# Nanobody design against a DjlA domain-containing protein

The target is a co-chaperone DjlA N-terminal domain-containing protein from Lachnospiraceae.

Target sequence: MLKDDYIMRMINEMIHAVLVLLLGKDSENGEKLELPEVTEDNTFQKLIAMAGEGQINEAENMLWDLLEDNEIKYFQMALLFYDYLNDLDDDVLEQGDFSREEIADGLARVMKLYGYEDMARTFLI

Starting nanobody, numbered sequentially: QVQLQESGGGLVQAGGSLRLSCAASGSTEIPDLMGWYRQAPGKQREFVAISLETAKVYAGSVKGRFTISRDNAKNTVYLQMNSLEPEDTAVYYCNVYLGGYLYWGQGTQVTVSA

Predicted complex (target, then binder):
């Protein structure tokens, strides 16, 4: 219980830090940090729908197939995907045969793939 | 609306130190993230340091010389800058990430002379 709250906060902090690093170079004062080219993407919407219906491992596998192209859009998609999973209730994750530790682990792997390994290690220790 | 006010900039000789402060107002919530960016003339704004609740992240060029800290009771973030070099000359901007929004201060000039 207390460990789960810590993991959720750690995941949230990692995602927010990376979003600020990615988007802060060009943002204006008071700008909402959002990625409409990702959130409006049909593939992303399919991933979220699958995960929300309990097909979490299947959605994660589909995401990782996309990450092989090493494009920034897919990194952003992964960040928002794990953010969505982090917001799911515990019972939804359990029904999908997934855990908060697996969210943290998946996010750390994505960060390592895109060159954020040092930051991931800062949060996961 | 969150409003940010930086202070502590100025002119310093190479090898010297400065401490920047940035106070956030207009919200009672503690920001998820407070940080510093900088922009030198003719260059793109670049990341310097970020402070979260449990972690701190630094740009490689400042690691070991700069230290970020925050005082949540005052909603204030600080940047201690030691061993300053002319390449650190820039306008330093404070930022805050809160509620999905990113807020910026107006900047404070730091000038490091040889």
């Amino acid at each position: 219980m207390l460990k789960d709250d810590y993991i959720m906060r750690m995941i949230n902090e990692m995602i927010h830090a990376v979003l600020v690093l990615l988007l802060g170079k060009d943002s204006e004062n008071g700008e909402k940090l959002e990625l409409p080219e990702v959130t409006e993407d049909n593939t992303f919407q399919k991933l979220i729908a699958m995960a929300g219906e309990g097909q979490i491992n299947e959605a994660e596998n589909m995401l990782w197939d996309l990450l092989e192209d090493n494009e920034i859009k897919y990194f952003q998609m992964a960040l928002l995907f794990y953010d969505y999973l982090n917001d799911l209730d515990d019972d939804v994750l359990e029904q999908g045969d997934f855990s908060r530790e697996e969210i943290a682990d998946g996010l750390a792997r994505v960060m390592k793939l895109y060159g954020y390994e040092d930051m991931a290690r800062t949060f996961l220790i | 609306q969150v409003q940010l006010q930086e202070s502590g900039g100025g002119l310093v000789q190479a090898g010297g130190s400065l401490r920047l402060s940035c106070a956030a107002s207009g919200s009672t919530e503690i920001p998820d993230l407070m940080g510093w960016y900088r922009q030198a003339p003719g260059k793109q704004r670049e990341f310097v340091a970020i402070s979260l609740e449990t972690a701190k992240v630094y740009a490689g060029s400042v690691k070991g010389r700069f230290t970020i800290s925050r005082d949540n009771a005052k909603n204030t973030v600080y940047l201690q800058m030691n061993s300053l070099e002319p390449e650190d000359t820039a306008v330093y901007y404070c930022n805050v990430y809160l509620g999905g929004y990113l807020y910026w201060g107006q900047g404070t000039q730091v000038t490091v002379s040889a």

All structures and binding effects here, however believable, are computed rather than measured.

## CDR contacts with the target helices

Problem: How does D32L+L52I+Y97F, spanning the CDRs, compare with the starting design?

Solution: It scores far below, with no reliable pose. The original L52 lies against target E13, A17 and F123, and Y97 against target H16, V20 and L33, but the culprit is unclear. The start remains the incumbent, the base for further edits until outscored.

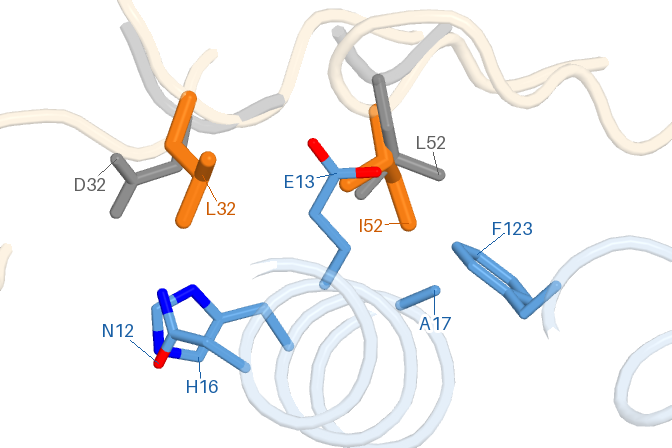
L52I and D32L overlaid on the earlier pose near target E13, H16 and F123 (old side chains gray, new orange, target blue). In every panel, a dashed line is a polar contact in that particular model; some don't hold up in repeat predictions, and the text doesn't count them.

Problem: What about V57I+G99R, in CDR2 and CDR3?

Solution: The calculation favors it, making it the incumbent. The larger I57 keeps target M119 and reaches F123, plausibly covering this hydrophobic patch better. R99 finds no lasting partner, though its contribution cannot be excluded.

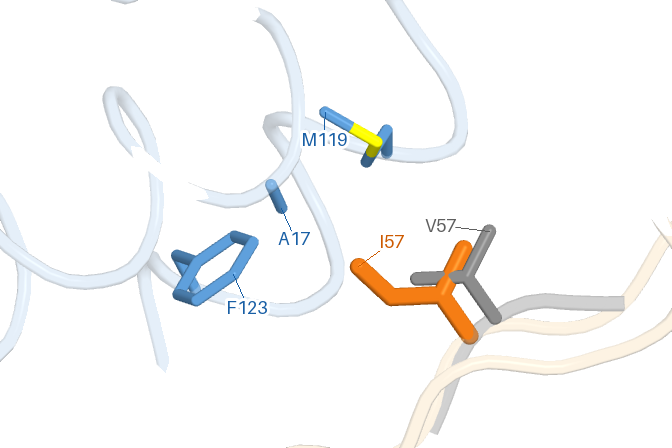
V57I beside target M119 and F123.

Problem: How does E53Y+Y97S+G100Y fare in the same loops?

Solution: Computed binding goes up, and all three edits carry forward. Y53 removes a negative charge near target E13 and rests against R9. S97 hydrogen-bonds to target H16, perhaps also making room for Y100, which covers target H16 and L19 and hydrogen-bonds to N12.

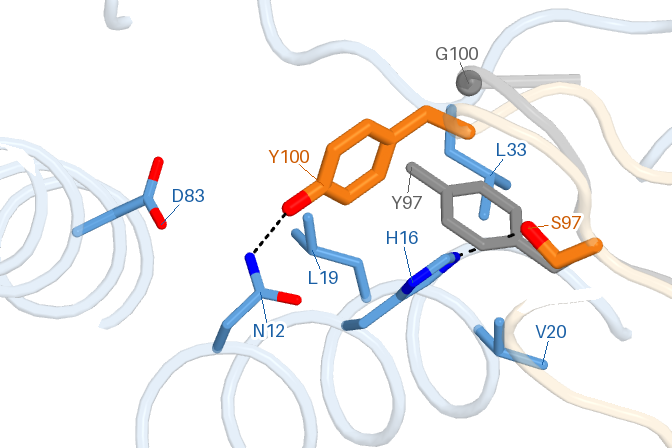
G100Y and Y97S near target N12, H16 and L19.

Problem: What follows from L52F+K56R+L102I?

Solution: It scores below the incumbent. F52 gains target A17 and M119, but binder residues 53 and 54 lose backbone hydrogen bonds to target E13, suggesting that the ring displaces CDR2. I102 preserves strand pairing; R56 has no stable contact.

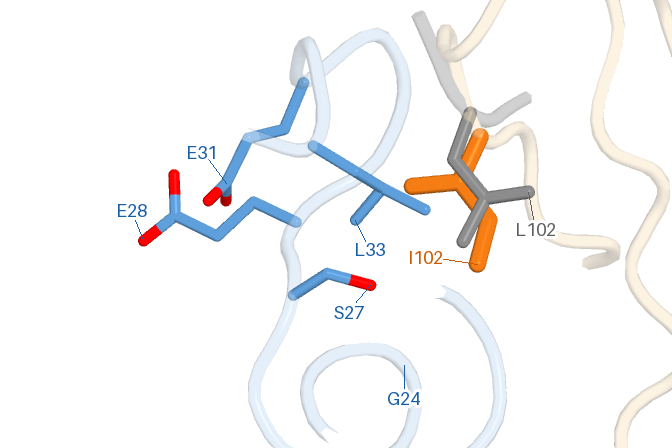
L102I near target E31 and L33.

Problem: What does reverting with Y53E+R99G do?

Solution: Computed binding goes down. E53 gives up packing against target R9 and restores like charge beside E13, a likely cause, although R99G is not tested separately.

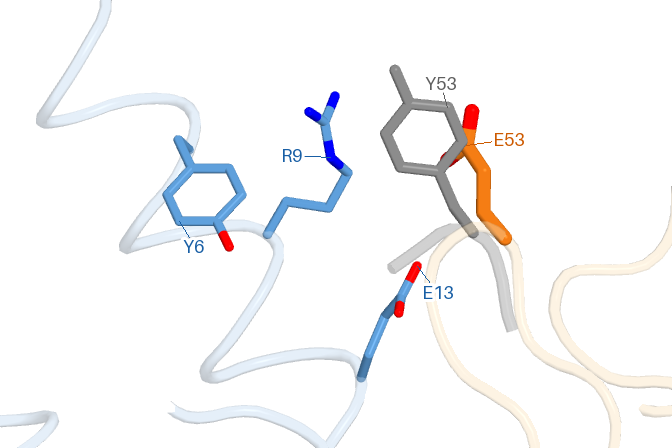
Y53E near target Y6, R9 and E13.

## The CDR3 strand and neighboring loops

Problem: How does T28D+I30G+L102N, in CDR1 and CDR3, compare?

Solution: It scores about level, so the incumbent stays. The CDR1 positions make no persistent contact. N102 keeps backbone pairing with target G30 and E31 and adds hydrogen bonds to G24 and S27, while framework R45 loses its own to those residues, possibly an even trade.

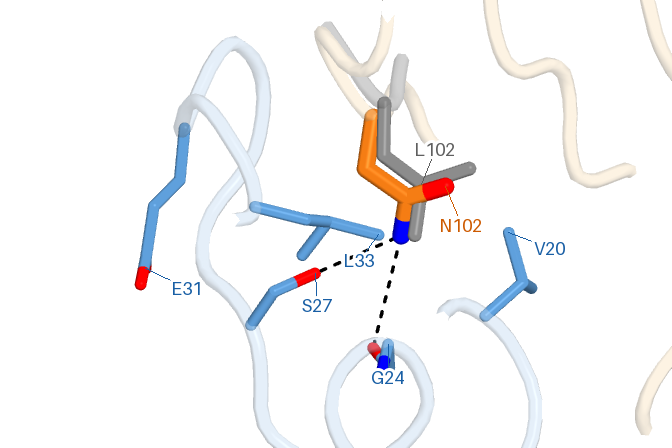
L102N near target G24, S27 and E31.

Problem: And A55M+Y100N+L102P?

Solution: The calculation strongly disfavors it and yields no dependable pose. Proline lacks the backbone NH used in strand pairing, N100 removes the ring covering target H16, and M55 may crowd target F123. Any could contribute.

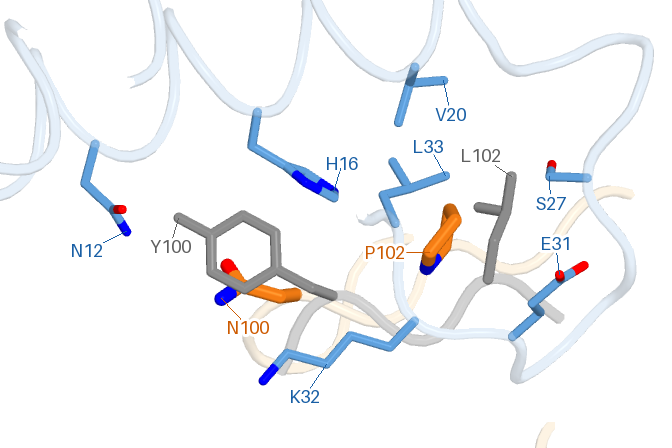
L102P and Y100N near target H16, E31 and L33.

## CDR2 and CDR1

Problem: What happens with Y53F+T54I+Y103V?

Solution: Computed binding falls sharply. I54 lacks threonine's hydroxyl and loses the hydrogen bonds to target E13, while F53 disengages. In CDR3, V103 only grazes target G30. Losing the polar anchor is a plausible explanation.

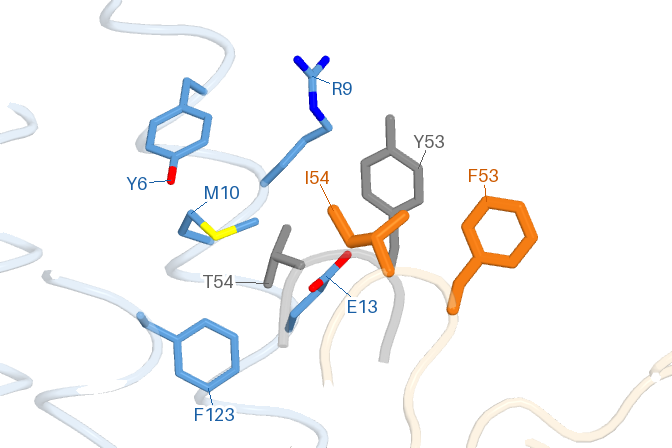
T54I and Y53F near target R9, M10 and E13.

Problem: How does CDR2 respond to L52K+Y53Q?

Solution: This candidate scores far below the incumbent, and its placement is uncertain. Despite the acidic target E13 nearby, lysine may be a poor substitute for leucine against target F123. Q53 also removes the ring that met target R9.

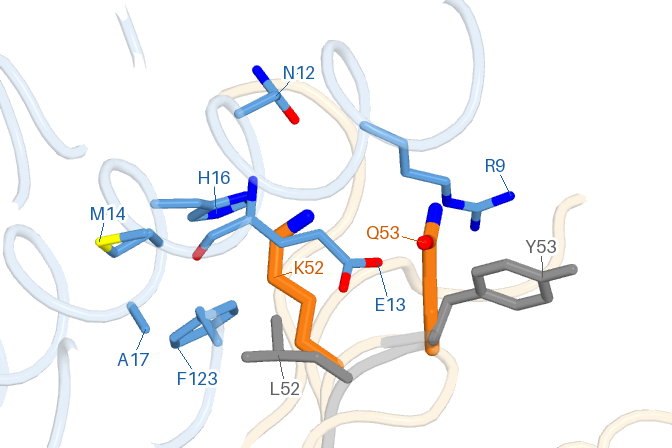
L52K and Y53Q overlaid on the earlier pose near target R9, E13 and F123.

Problem: What does L33F+Y53F do?

Solution: It is heavily disfavored by the calculation. F53 retains tyrosine's contacts this time. Binder F33 loses target A17, and framework R45 loses hydrogen bonds to target G24 and S27. Added bulk may shift the binder, though the missing tyrosine hydroxyl could also matter.

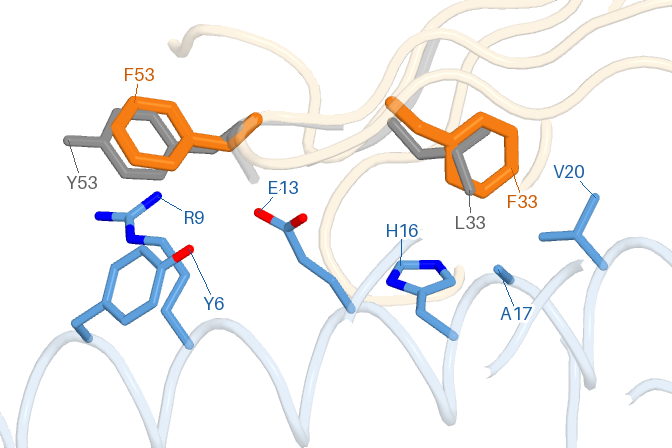
L33F and Y53F near target R9, E13, H16 and V20.

Problem: How does T28D+I30G+K56T fare?

Solution: It scores above the incumbent and replaces it. The contacts do not explain why: D28 and G30 stay off the target, and T56, like lysine, merely brushes target T122.

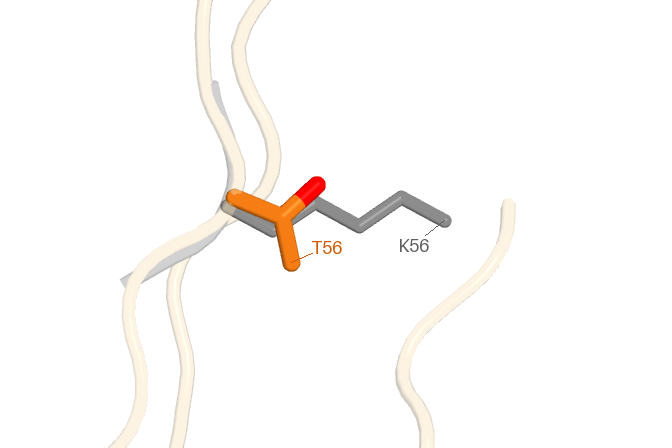
K56T, with no target residue close enough to draw.

## CDR3 and CDR2 across the interface

Problem: What comes of N95Y+Y100T+L102N, all in CDR3?

Solution: Computed binding drops steeply. Y95 inserts against target H16, V20 and L21, T100 loses the backbone bond to target L33, and binder L33 loses target H16 and V20. New CDR1 salt bridges to target R9 apparently cannot offset this rearrangement.

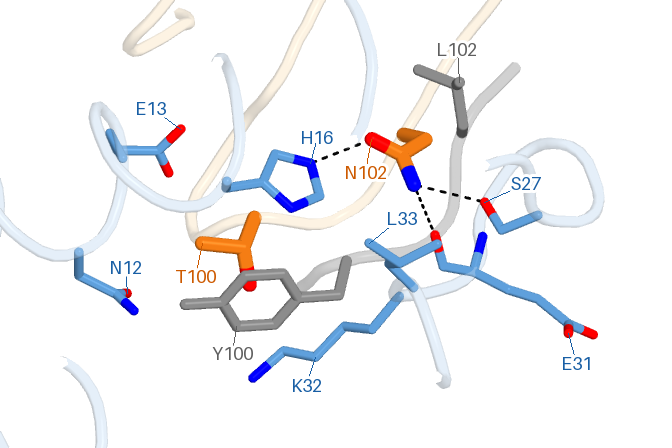
L102N and Y100T near target E13, H16 and E31.

Problem: What about L52R+S97D+Y101S?

Solution: It scores far below, without a trustworthy pose. Charges replace the side chains meeting target F123 and H16, and the ring against target K32 disappears. As with lysine, a charge at binder position 52 may fit poorly.

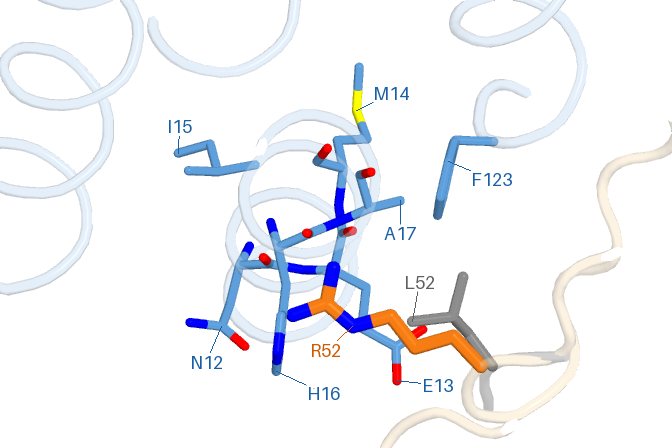
L52R overlaid on the earlier pose near target E13, A17 and F123.

Problem: How does Y53E+Y100G+L102N compare?

Solution: The calculation disfavors it by a wide margin. E53 again brings like charge near target E13. G100 keeps its backbone bond but abandons target N12, H16 and L19. Since L102N appeared in a level candidate, the lost tyrosines are the likelier cause.

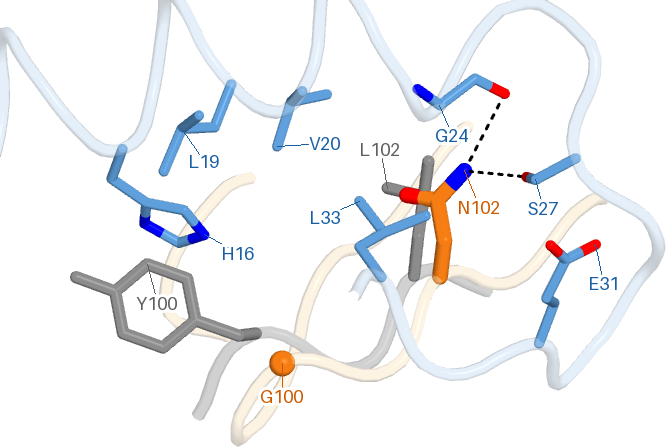
L102N and Y100G near target H16, L19 and S27.

Problem: What does T54S+A55Q+L102R do?

Solution: Computed binding goes far down, and no pose is convincing. S54 keeps a hydroxyl but lacks threonine's methyl, which may aid packing near target Y6 and M10. Q55 and R102 put polar bulk where the incumbent meets target F123 and L33.

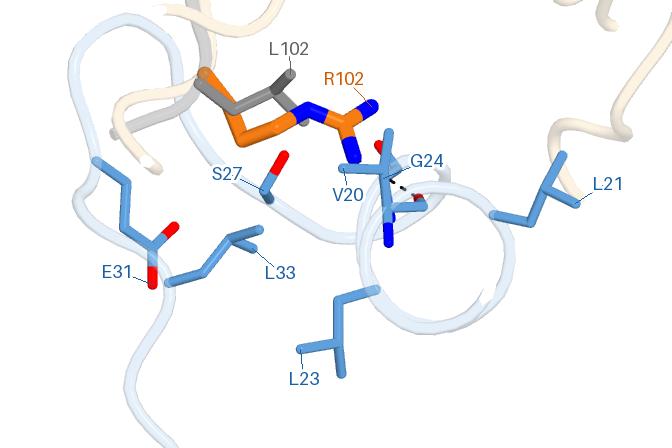
L102R near target V20, G24 and L33.

Problem: And L33S+T54D+A55Y?

Solution: It scores far below the incumbent. S33 scarcely reaches target V20, and D54 loses threonine's contacts, perhaps repelled by target E13. Y55 adds contact with target E13, evidently without compensating.

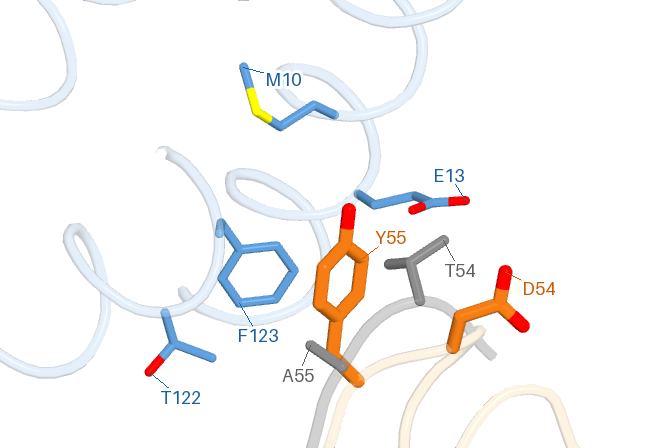
T54D and A55Y near target E13 and F123, with the old binder overlaid on the new pose.

Problem: How does I57W+Y101L+L102M fare?

Solution: The calculation disfavors it. W57 extends to target D118 and T122, M102 reaches target V20 and S27, and L101 retains target K32. However, framework Y37 and R45 lose hydrogen bonds to the backbone of target V20 and G24, which may outweigh the extra packing.

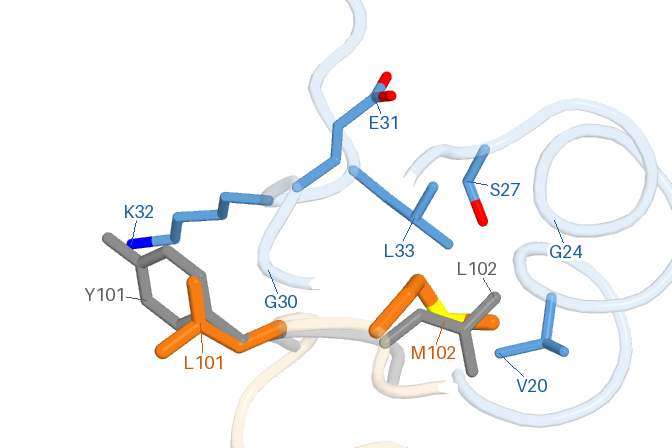
L102M and Y101L near target V20, S27 and K32.

## What this target wants

The best design carries T28D+I30G+E53Y+K56T+V57I+Y97S+G99R+G100Y. It scores far above the start, with a confidently predicted interface.

Final sequence: QVQLQESGGGLVQAGGSLRLSCAASGSDEGPDLMGWYRQAPGKQREFVAISLYTATIYAGSVKGRFTISRDNAKNTVYLQMNSLEPEDTAVYYCNVSLRYYLYWGQGTQVTVSA

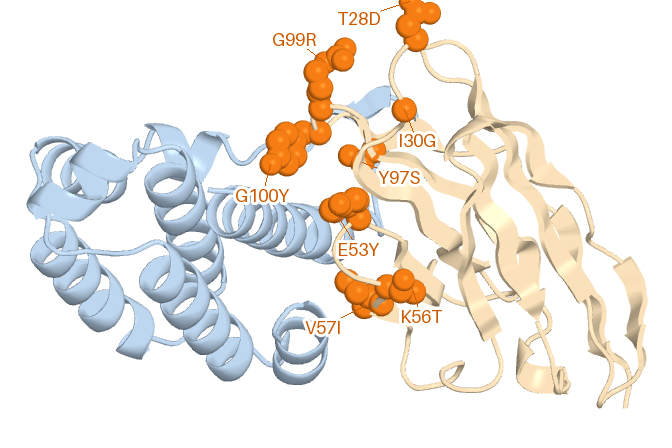
The final complex, target pale blue and binder pale orange, with changed side chains as orange spheres.

Because edits came in groups, individual preferences are inferences. In CDR2, the predictions favor tyrosine at 53 against target Y6 and R9, threonine at 54 hydrogen-bonding to target E13, and modest hydrophobic side chains (L52, A55, I57) around target M119 and F123.

Near target H16, they favor binder L33, a small polar S97 and an aromatic Y100. The CDR3 backbone should stay paired with target G30, E31 and L33, with leucine or possibly asparagine at 102. Framework Y37, R45 and W104 supply hydrogen bonds along target V20 to N29.

The predictions argue against acids at binder positions 53 and 54, positive charge at 52, proline at 102, and extra bulk that disturbs existing hydrogen bonds.